Side-chain swaps in a nanobody against an Oscillospiraceae eL8/eL30/eS12/Gadd45 domain protein

A small helical serine lies among the larger side chains of this site, where the starting nanobody both packs around it and hydrogen bonds to it. It belongs to the target, a ribosomal protein eL8/eL30/eS12/Gadd45 domain-containing protein from Oscillospiraceae. Every structure here is predicted, and every change in binding is a computer model's judgment of those structures, not a measurement.

Target sequence: MPVNKILSMLGLCRRAGRIQLGHDPVLESVRSGKARLVLLARDLSAHTAGGIQYAAQQMGIPVCVLSCTMEEMGAALGKYAGAAAVEDTGFANKLKTLCTDR

Starting nanobody: QLQLVESGGGLVQAGGSLRLSCTASGFLDIMGWFRQGPGKEREFVASILVDDDTIYYADSVKGRFTISRDNAKNTLYLQMNSLKSEDTAVYYCATMGAKRTPGGILKLVFYWGKGTRVTVSS

Predicted complex (target, then binder):
Amino acid sequence: MPVNKILSMLGLCRRAGRIQLGHDPVLESVRSGKARLVLLARDLSAHTAGGIQYAAQQMGIPVCVLSCTMEEMGAALGKYAGAAAVEDTGFANKLKTLCTDR
Amino acid sequence: QLQLVESGGGLVQAGGSLRLSCTASGFLDIMGWFRQGPGKEREFVASILVDDDTIYYADSVKGRFTISRDNAKNTLYLQMNSLKSEDTAVYYCATMGAKRTPGGILKLVFYWGKGTRVTVSS
């Protein structure tokens, strides 16, 4: 998983206005059907991660657990967050490819 | 310190075309164009990924603008066709990427050019 490229792409998503950051905004994006991909920091609490993963599963939205921490995700994105929802199909498709790259 | 220099801006009538260029000392993970219209915030226009040439456009320019690059010249281009008055803006070249700090934390870094003005008259 090329985490540096994933974080660069998430930064671009934010500059393009196609990302939601944080627990409540991500859940809203998932439940409203806007999310195309959910990304979670590796150190997000099991309780919080489980709630988001369950909501995403119910809506058929893929979830990627990143190899980076919430601190790294926040430093890259300019906002402390353990969860992100990408609301653009093109960005989401590229990010899905990067998440499964070995 | 990366330096990016845009050129090619000017005055053009609606329906016309312009080609912007950006010469850089180098590019990070992503090369892109942003713009800032009068009284507006800076907005995304187009981007290209350095390693695989994946391209993304803002919906407002899709089908009218084409981003491209020449790696040998460290140059990024924006071909703008079918220009509209709402395309009037200062256009900025940008590059961004993740860099690891001495503490091992990845941080996203942005470099911006000074911008080139595009005015579309009706």
């Amino acid at each position: 998983m090329p985490v540096n490229k994933i974080l660069s792409m998430l930064g671009l998503c934010r500059r393009a206005g196609r990302i939601q950051l944080g627990h409540d905004p991500v859940l809203e994006s998932v439940r409203s059907g806007k999310a195309r991909l959910v990304l979670l920091a590796r150190d997000l609490s099991a309780h919080t991660a489980g709630g988001i993963q369950y909501a995403a599963q119910q809506m058929g939205i893929p979830v990627c657990v990143l190899s980076c921490t919430m601190e790294e995700m926040g430093a890259a994105l300019g906002k402390y967050a353990g969860a992100a929802a990408v609301e653009d199909t093109g960005f989401a498709n590229k990010l899905k490819t990067l998440c499964t790259d070995r | 310190q990366l330096q990016l220099v845009e050129s090619g801006g000017g005055l053009v009538q609606a329906g016309g075309s312009l080609r912007l260029s950006c010469t850089a000392s180098g590019f990070l993970d992503i090369m892109g164009w942003f713009r800032q219209g009068p009284g507006k915030e800076r907005e995304f226009v187009a981007s290209i990924l350095v390693d695989d040439d994946t391209i993304y456009y803002a919906d407002s320019v899709k089908g009218r603008f084409t981003i491209s690059r020449d790696n040998a010249k460290n140059t990024l281009y924006l071909q703008m066709n079918s220009l509209k008055s709402e395309d009037t803006a200062v256009y900025y070249c940008a590059t961004m990427g993740a860099k690891r700090t001495p503490g091992g934390i990845l941080k996203l870094v942005f470099y911006w050019g000074k911008g080139t003005r595009v005015t579309v008259s009706s």

Numbering runs sequentially along each chain and follows no antibody scheme. The serine is target S8, surrounded by binder D29, I30, A98 and L108. Nearby, binder I30, F44, S47 and M96 cover target L12, while binder F34 and F110 lie against target R15. Salt bridges reach target K5, R18, E72 and K94. Each mutant carries swaps in the nanobody and is compared with the parent sequence, meaning the best design so far.

With D52→R + M96→Y + G104→H + K107→L, predicted affinity decreases sharply. The mutant cannot be placed reliably on the target, so only the old contacts offer clues. Binder D52 pairs with target K94, which an arginine could repel, and tyrosine may be too bulky where binder M96 meets target L12.

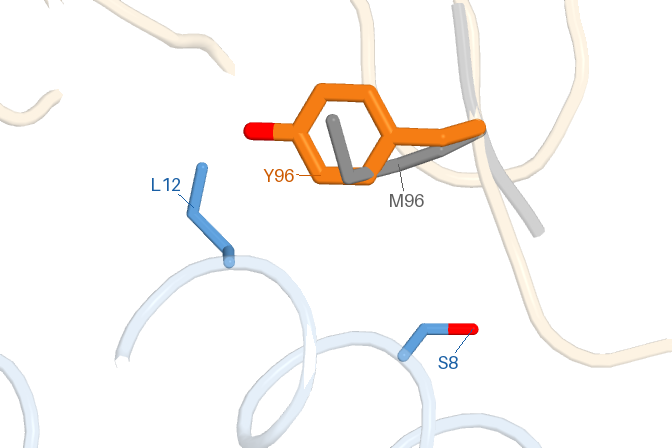
M96→Y overlaid on the parent's pose near target S8 and L12, with the old side chain gray, the new one orange and target residues blue. These views use one predicted model apiece and draw its polar contacts as dashes; the discussion ignores those that don't recur across predictions.

G97→N is predicted to be harmful. Glycine and asparagine both merely graze target S8, but binder D29 loses its packing against that serine. Glycine allows backbone shapes that other residues resist, so replacing it may disturb the surrounding loops.

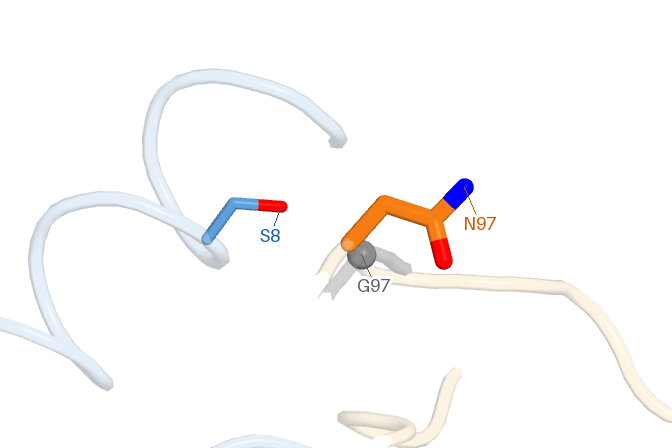
G97→N beside target S8.

The mutant D29→N + I30→L + S47→R + T54→V is far inferior by the score, and its modelled position is uncertain. In the parent, binder D29, I30 and S47 together cover target S8, M9 and L12. A long, charged arginine seems ill suited to that leucine, although no single swap can be blamed.

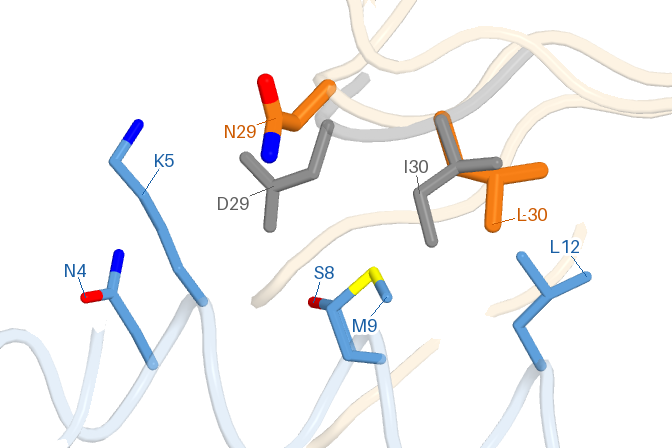
I30→L + D29→N overlaid on the parent's pose near target S8, M9 and L12.

Under D29→S alone, predicted affinity decreases. The aspartate hydrogen bonds to target S8 and rests against it, whereas the shorter serine hardly reaches it. That loss plausibly explains the cost in this parent.

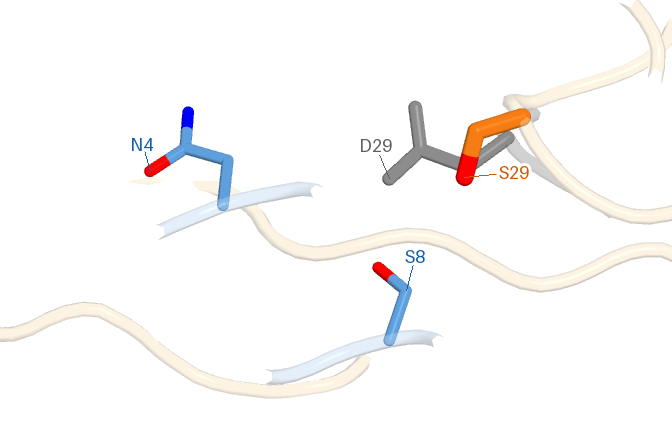
D29→S near target N4 and S8.

Y56→A is inferior by the score. Both residues lie against target F91, so the contact partner alone does not explain the result. A methyl group probably buries less of the phenylalanine than an aromatic ring does.

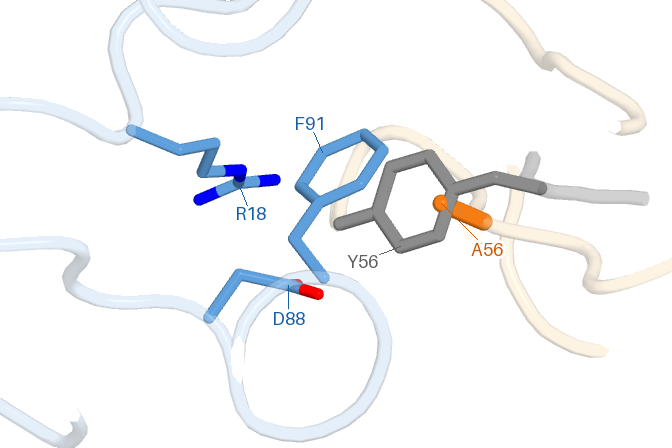
Y56→A with target R18, D88 and F91.

Together, A98→Y + L108→E + F110→W are predicted to be very harmful. The new contacts look attractive: binder Y98 hydrogen bonds to the backbone of target L7, E108 forms a salt bridge with target R14, and W110 stays on target R15. However, the backbone hydrogen bond from binder A98 to target S8 disappears, as does the leucine's packing on target S8, G11 and A76. New polar bonds apparently need not repay the loss of a close fit.

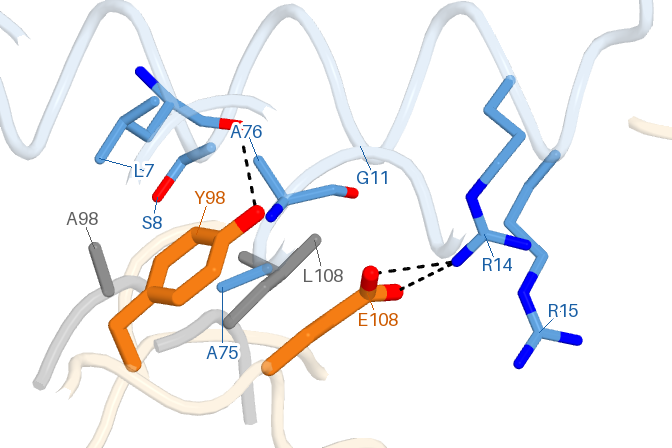
A98→Y + L108→E among target L7, S8, G11, R14 and A76.

Predicted affinity decreases steeply with D29→L + I30→H + S47→Y + A98→T. The new tyrosine settles against target M9 and L12, but binder L29 and T98 make no lasting contact, and H30 only brushes the helix. Much of the hold around target S8 is gone, which likely outweighs anything the tyrosine adds.

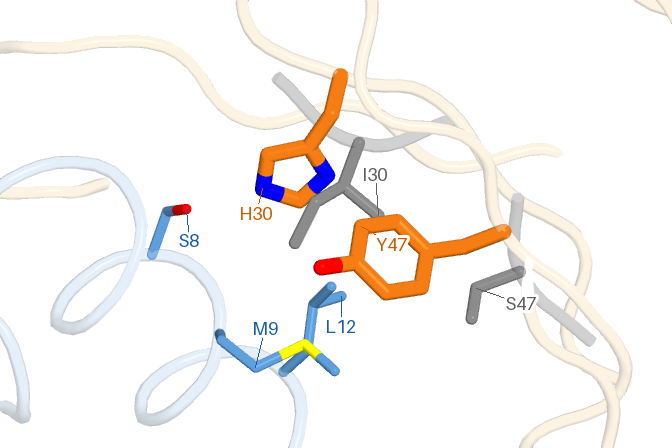
I30→H + S47→Y beside target S8, M9 and L12.

L106→P is predicted to be harmless, though it brings no gain and is not kept. Leucine touches target N4 and L7, while proline touches target L7 and E72. The position seems to tolerate another nonpolar shape that preserves the contact with target L7.

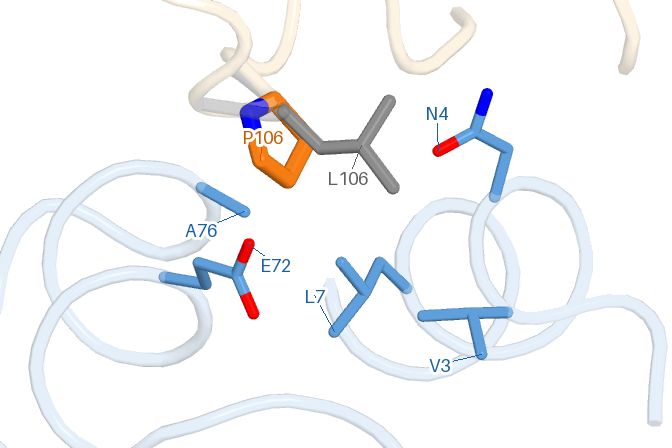
L106→P near target N4, L7, E72 and A76.

The combination D29→S + I30→V + D52→R + G104→E is far inferior by the score. No trustworthy complex emerges. Judging from the parent, it shortens side chains at target S8 and brings like charges toward target K94 and E72, any of which could contribute.

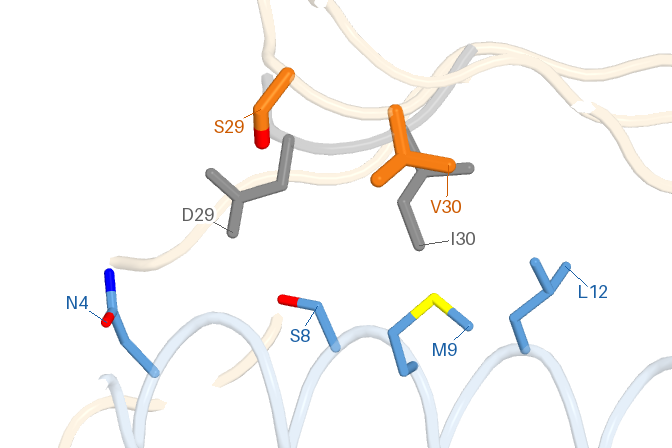
I30→V + D29→S overlaid on the parent's pose near target S8, M9 and L12.

For D29→N + L49→I + Y56→S + I105→H, predicted affinity decreases greatly. Binder N29 lacks the hydrogen bond to target S8, I49 draws back from target M9 and K94, and H105 keeps target E71 but loses E72. Binder S56 still meets target F91, without a ring to cover it. Several modest losses may be adding up.

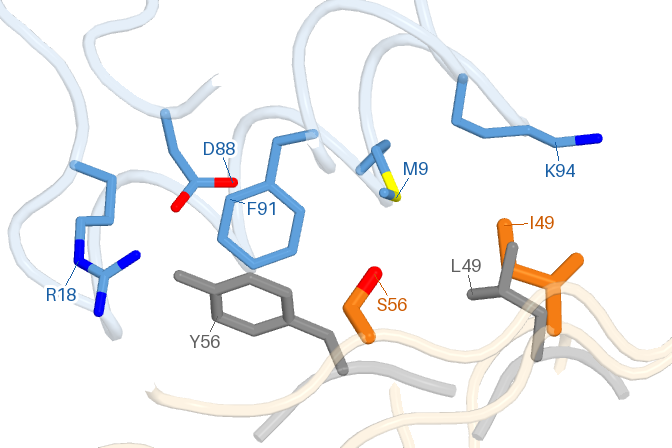
Y56→S + L49→I near target M9, F91 and K94.

L108→V is predicted to be helpful, and this mutant becomes the parent sequence. Valine keeps the packing on target S8 and A76, exchanges target G11 for L7, and gains a backbone-to-backbone hydrogen bond with target A76. The shorter, branched side chain may let the main chains approach each other. Elsewhere, binder F34 gains target L12, while the salt bridge from binder R100 to target E72 is lost.

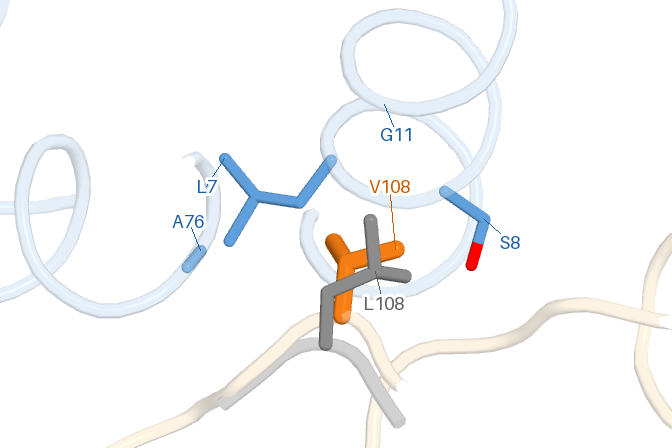
L108→V among target L7, S8, G11 and A76.

With T54→S + G103→S + I105→T + V109→K, predicted affinity is about unchanged, and the parent stays. Before and after, binder positions 54 and 105 only skim the target, and 103 and 109 have no stable contact. Such peripheral sites appear forgiving, even though binder Y56 loses its packing on target M9.

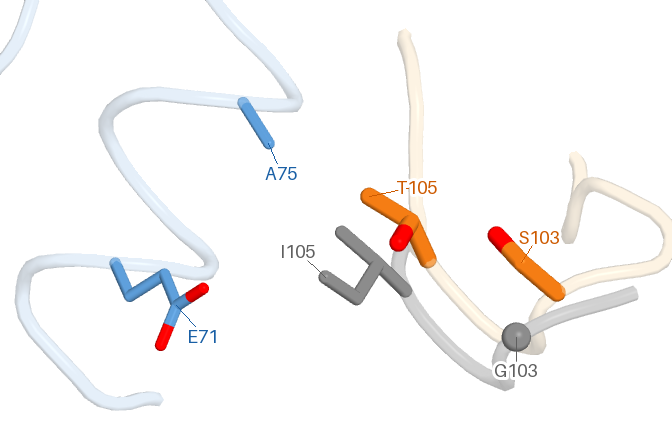
I105→T + G103→S near target E71 and A75.

D29→S, now made in the parent carrying V108, is predicted to be harmless, but is not adopted. The hydrogen bond to target S8 is lost just as before. Perhaps the new backbone bond to target A76 makes it less necessary. A verdict on a swap belongs to the sequence in which it is tested.

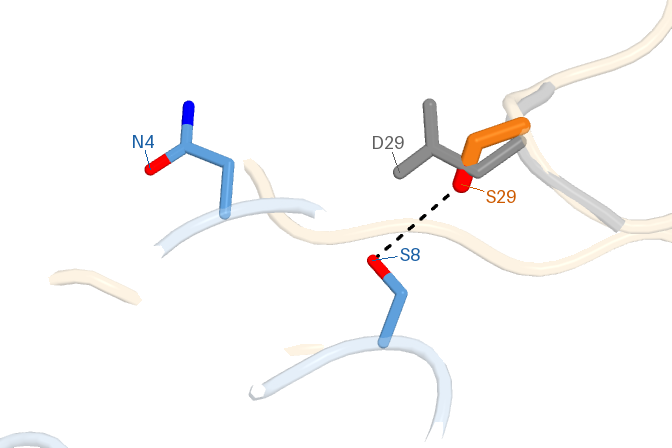
D29→S beside target N4 and S8.

The swaps D29→N + L49→Q + Y56→E + F110→L are predicted to be severely harmful, and the model finds no dependable pose. In the parent, binder Y56 spreads across target M9, G90, F91 and K94, while binder F110 covers target G11 and R15. Removing both rings is a plausible cause, though the other swaps may share the blame.

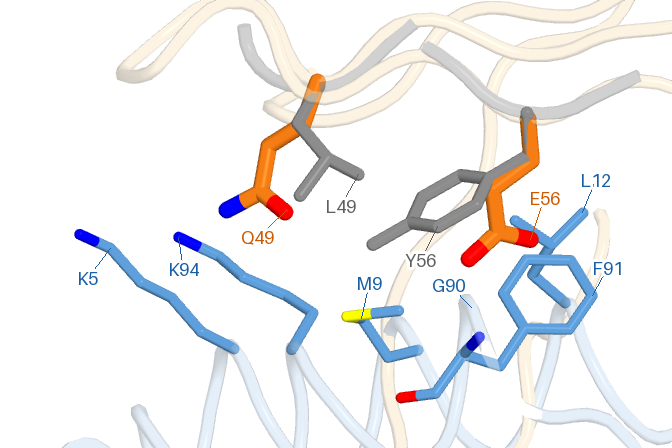
Y56→E + L49→Q overlaid on the parent's pose near target M9, G90, F91 and K94.

By the score, D29→K + I30→V + A98→S + F110→Y is far inferior. Its placement is too uncertain to reveal new contacts. Binder positions 29, 30 and 98 all meet target S8 in the parent, so changing them at once may spoil the fit around that serine.

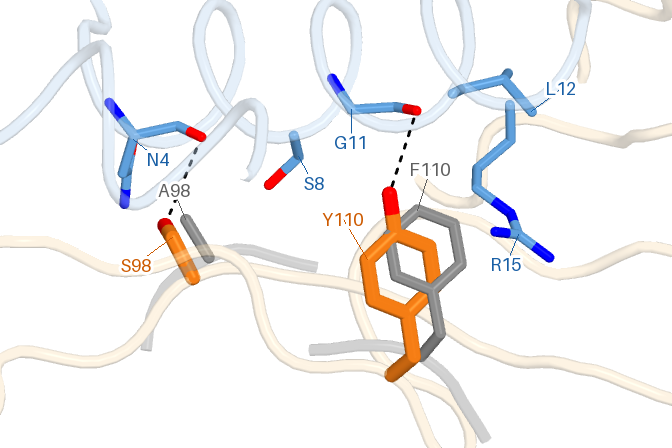
F110→Y + A98→S with target N4, S8, G11 and R15.

G97→K decreases predicted affinity. Lysine, like glycine, scarcely touches target S8, and binder I105 even gains packing on target E71, so the contacts do not explain the drop. Since asparagine also fares worse here, the loop may need glycine's small size or flexibility.

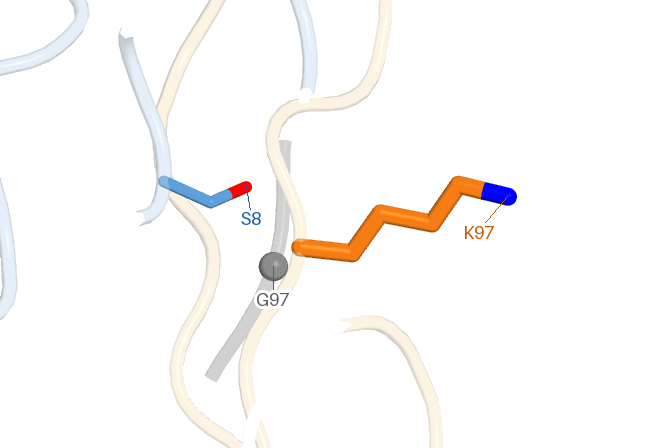
G97→K beside target S8.

The mutant L49→M + I55→T + I105→V is superior by the score, and all its swaps pass into the parent sequence. Binder L49 leans on target K94, whereas the flexible methionine reaches target K5 and M9. Binder position 55 has no steady contact either way, and 105 remains marginal. Binder V108 also picks up target G11, although binder R42 comes near the like-charged target R15. Methionine is a tempting explanation, but it is not tested alone.

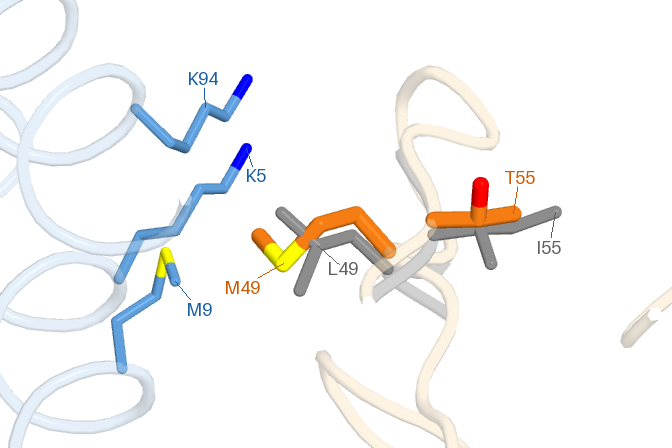
L49→M + I55→T near target K5, M9 and K94.

With S47→V + M96→I + G103→S + V105→L, predicted affinity increases, and the swaps are kept. Binder V47 sets a nonpolar surface against target L12, which serine only grazes in the parent. Binder L105 extends along target E71, E72 and A75, where valine hardly makes contact; even glutamates offer carbon stems for packing. Binder S103 stays clear of the target, and M49 shifts from target K5 to K94. Binder I96 and F44 ease away from target L12, so the gain seems a net effect of repacking.

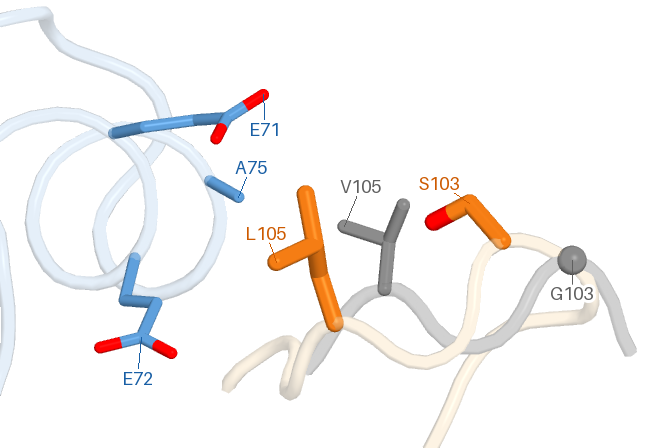
V105→L + G103→S near target E71, E72 and A75.

This last mutant is the best overall and is far superior to the start by the score, with a confidently predicted interface. Relative to the start, it carries S47→V + L49→M + I55→T + M96→I + G103→S + I105→L + L108→V.

Final nanobody: QLQLVESGGGLVQAGGSLRLSCTASGFLDIMGWFRQGPGKEREFVAVIMVDDDTTYYADSVKGRFTISRDNAKNTLYLQMNSLKSEDTAVYYCATIGAKRTPSGLLKVVFYWGKGTRVTVSS

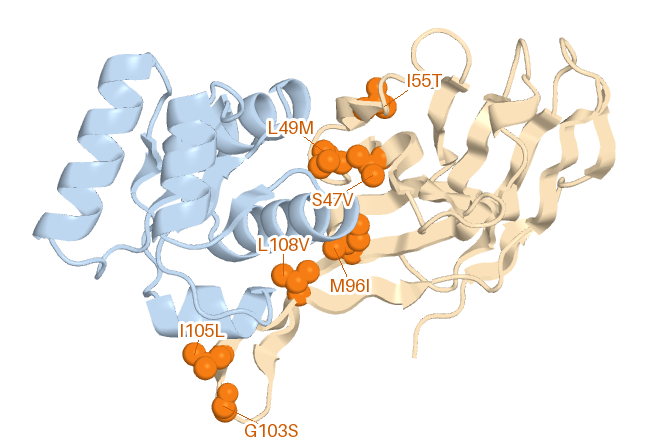
The final complex, with the target pale blue, the binder pale orange and side chains that differ from the start as orange spheres.

The predictions favor a binder that fits closely along the target helix bearing S8, M9 and L12, using moderately sized nonpolar side chains such as I30, V47 and M49, and a small A98 whose backbone bonds to target S8. Binder V108, with its backbone bond to target A76, is the only gain traced to a single swap. Binder L105 adds packing at target E71, E72 and A75, though its support, like that for V47 and M49, comes from a combined mutant.

Around this core, the predictions favor an aromatic Y56 against target F91 and glycine at binder position 97. The best design also keeps F110 on target R15, acidic D51 and D52 by the target's lysines, and D29 on target S8, a bond whose value depends on the parent. They disfavor combinations that put large or charged side chains at binder positions 47, 96, 98 or 108, reverse the charge facing target K94, or disturb several contacts around target S8 at once.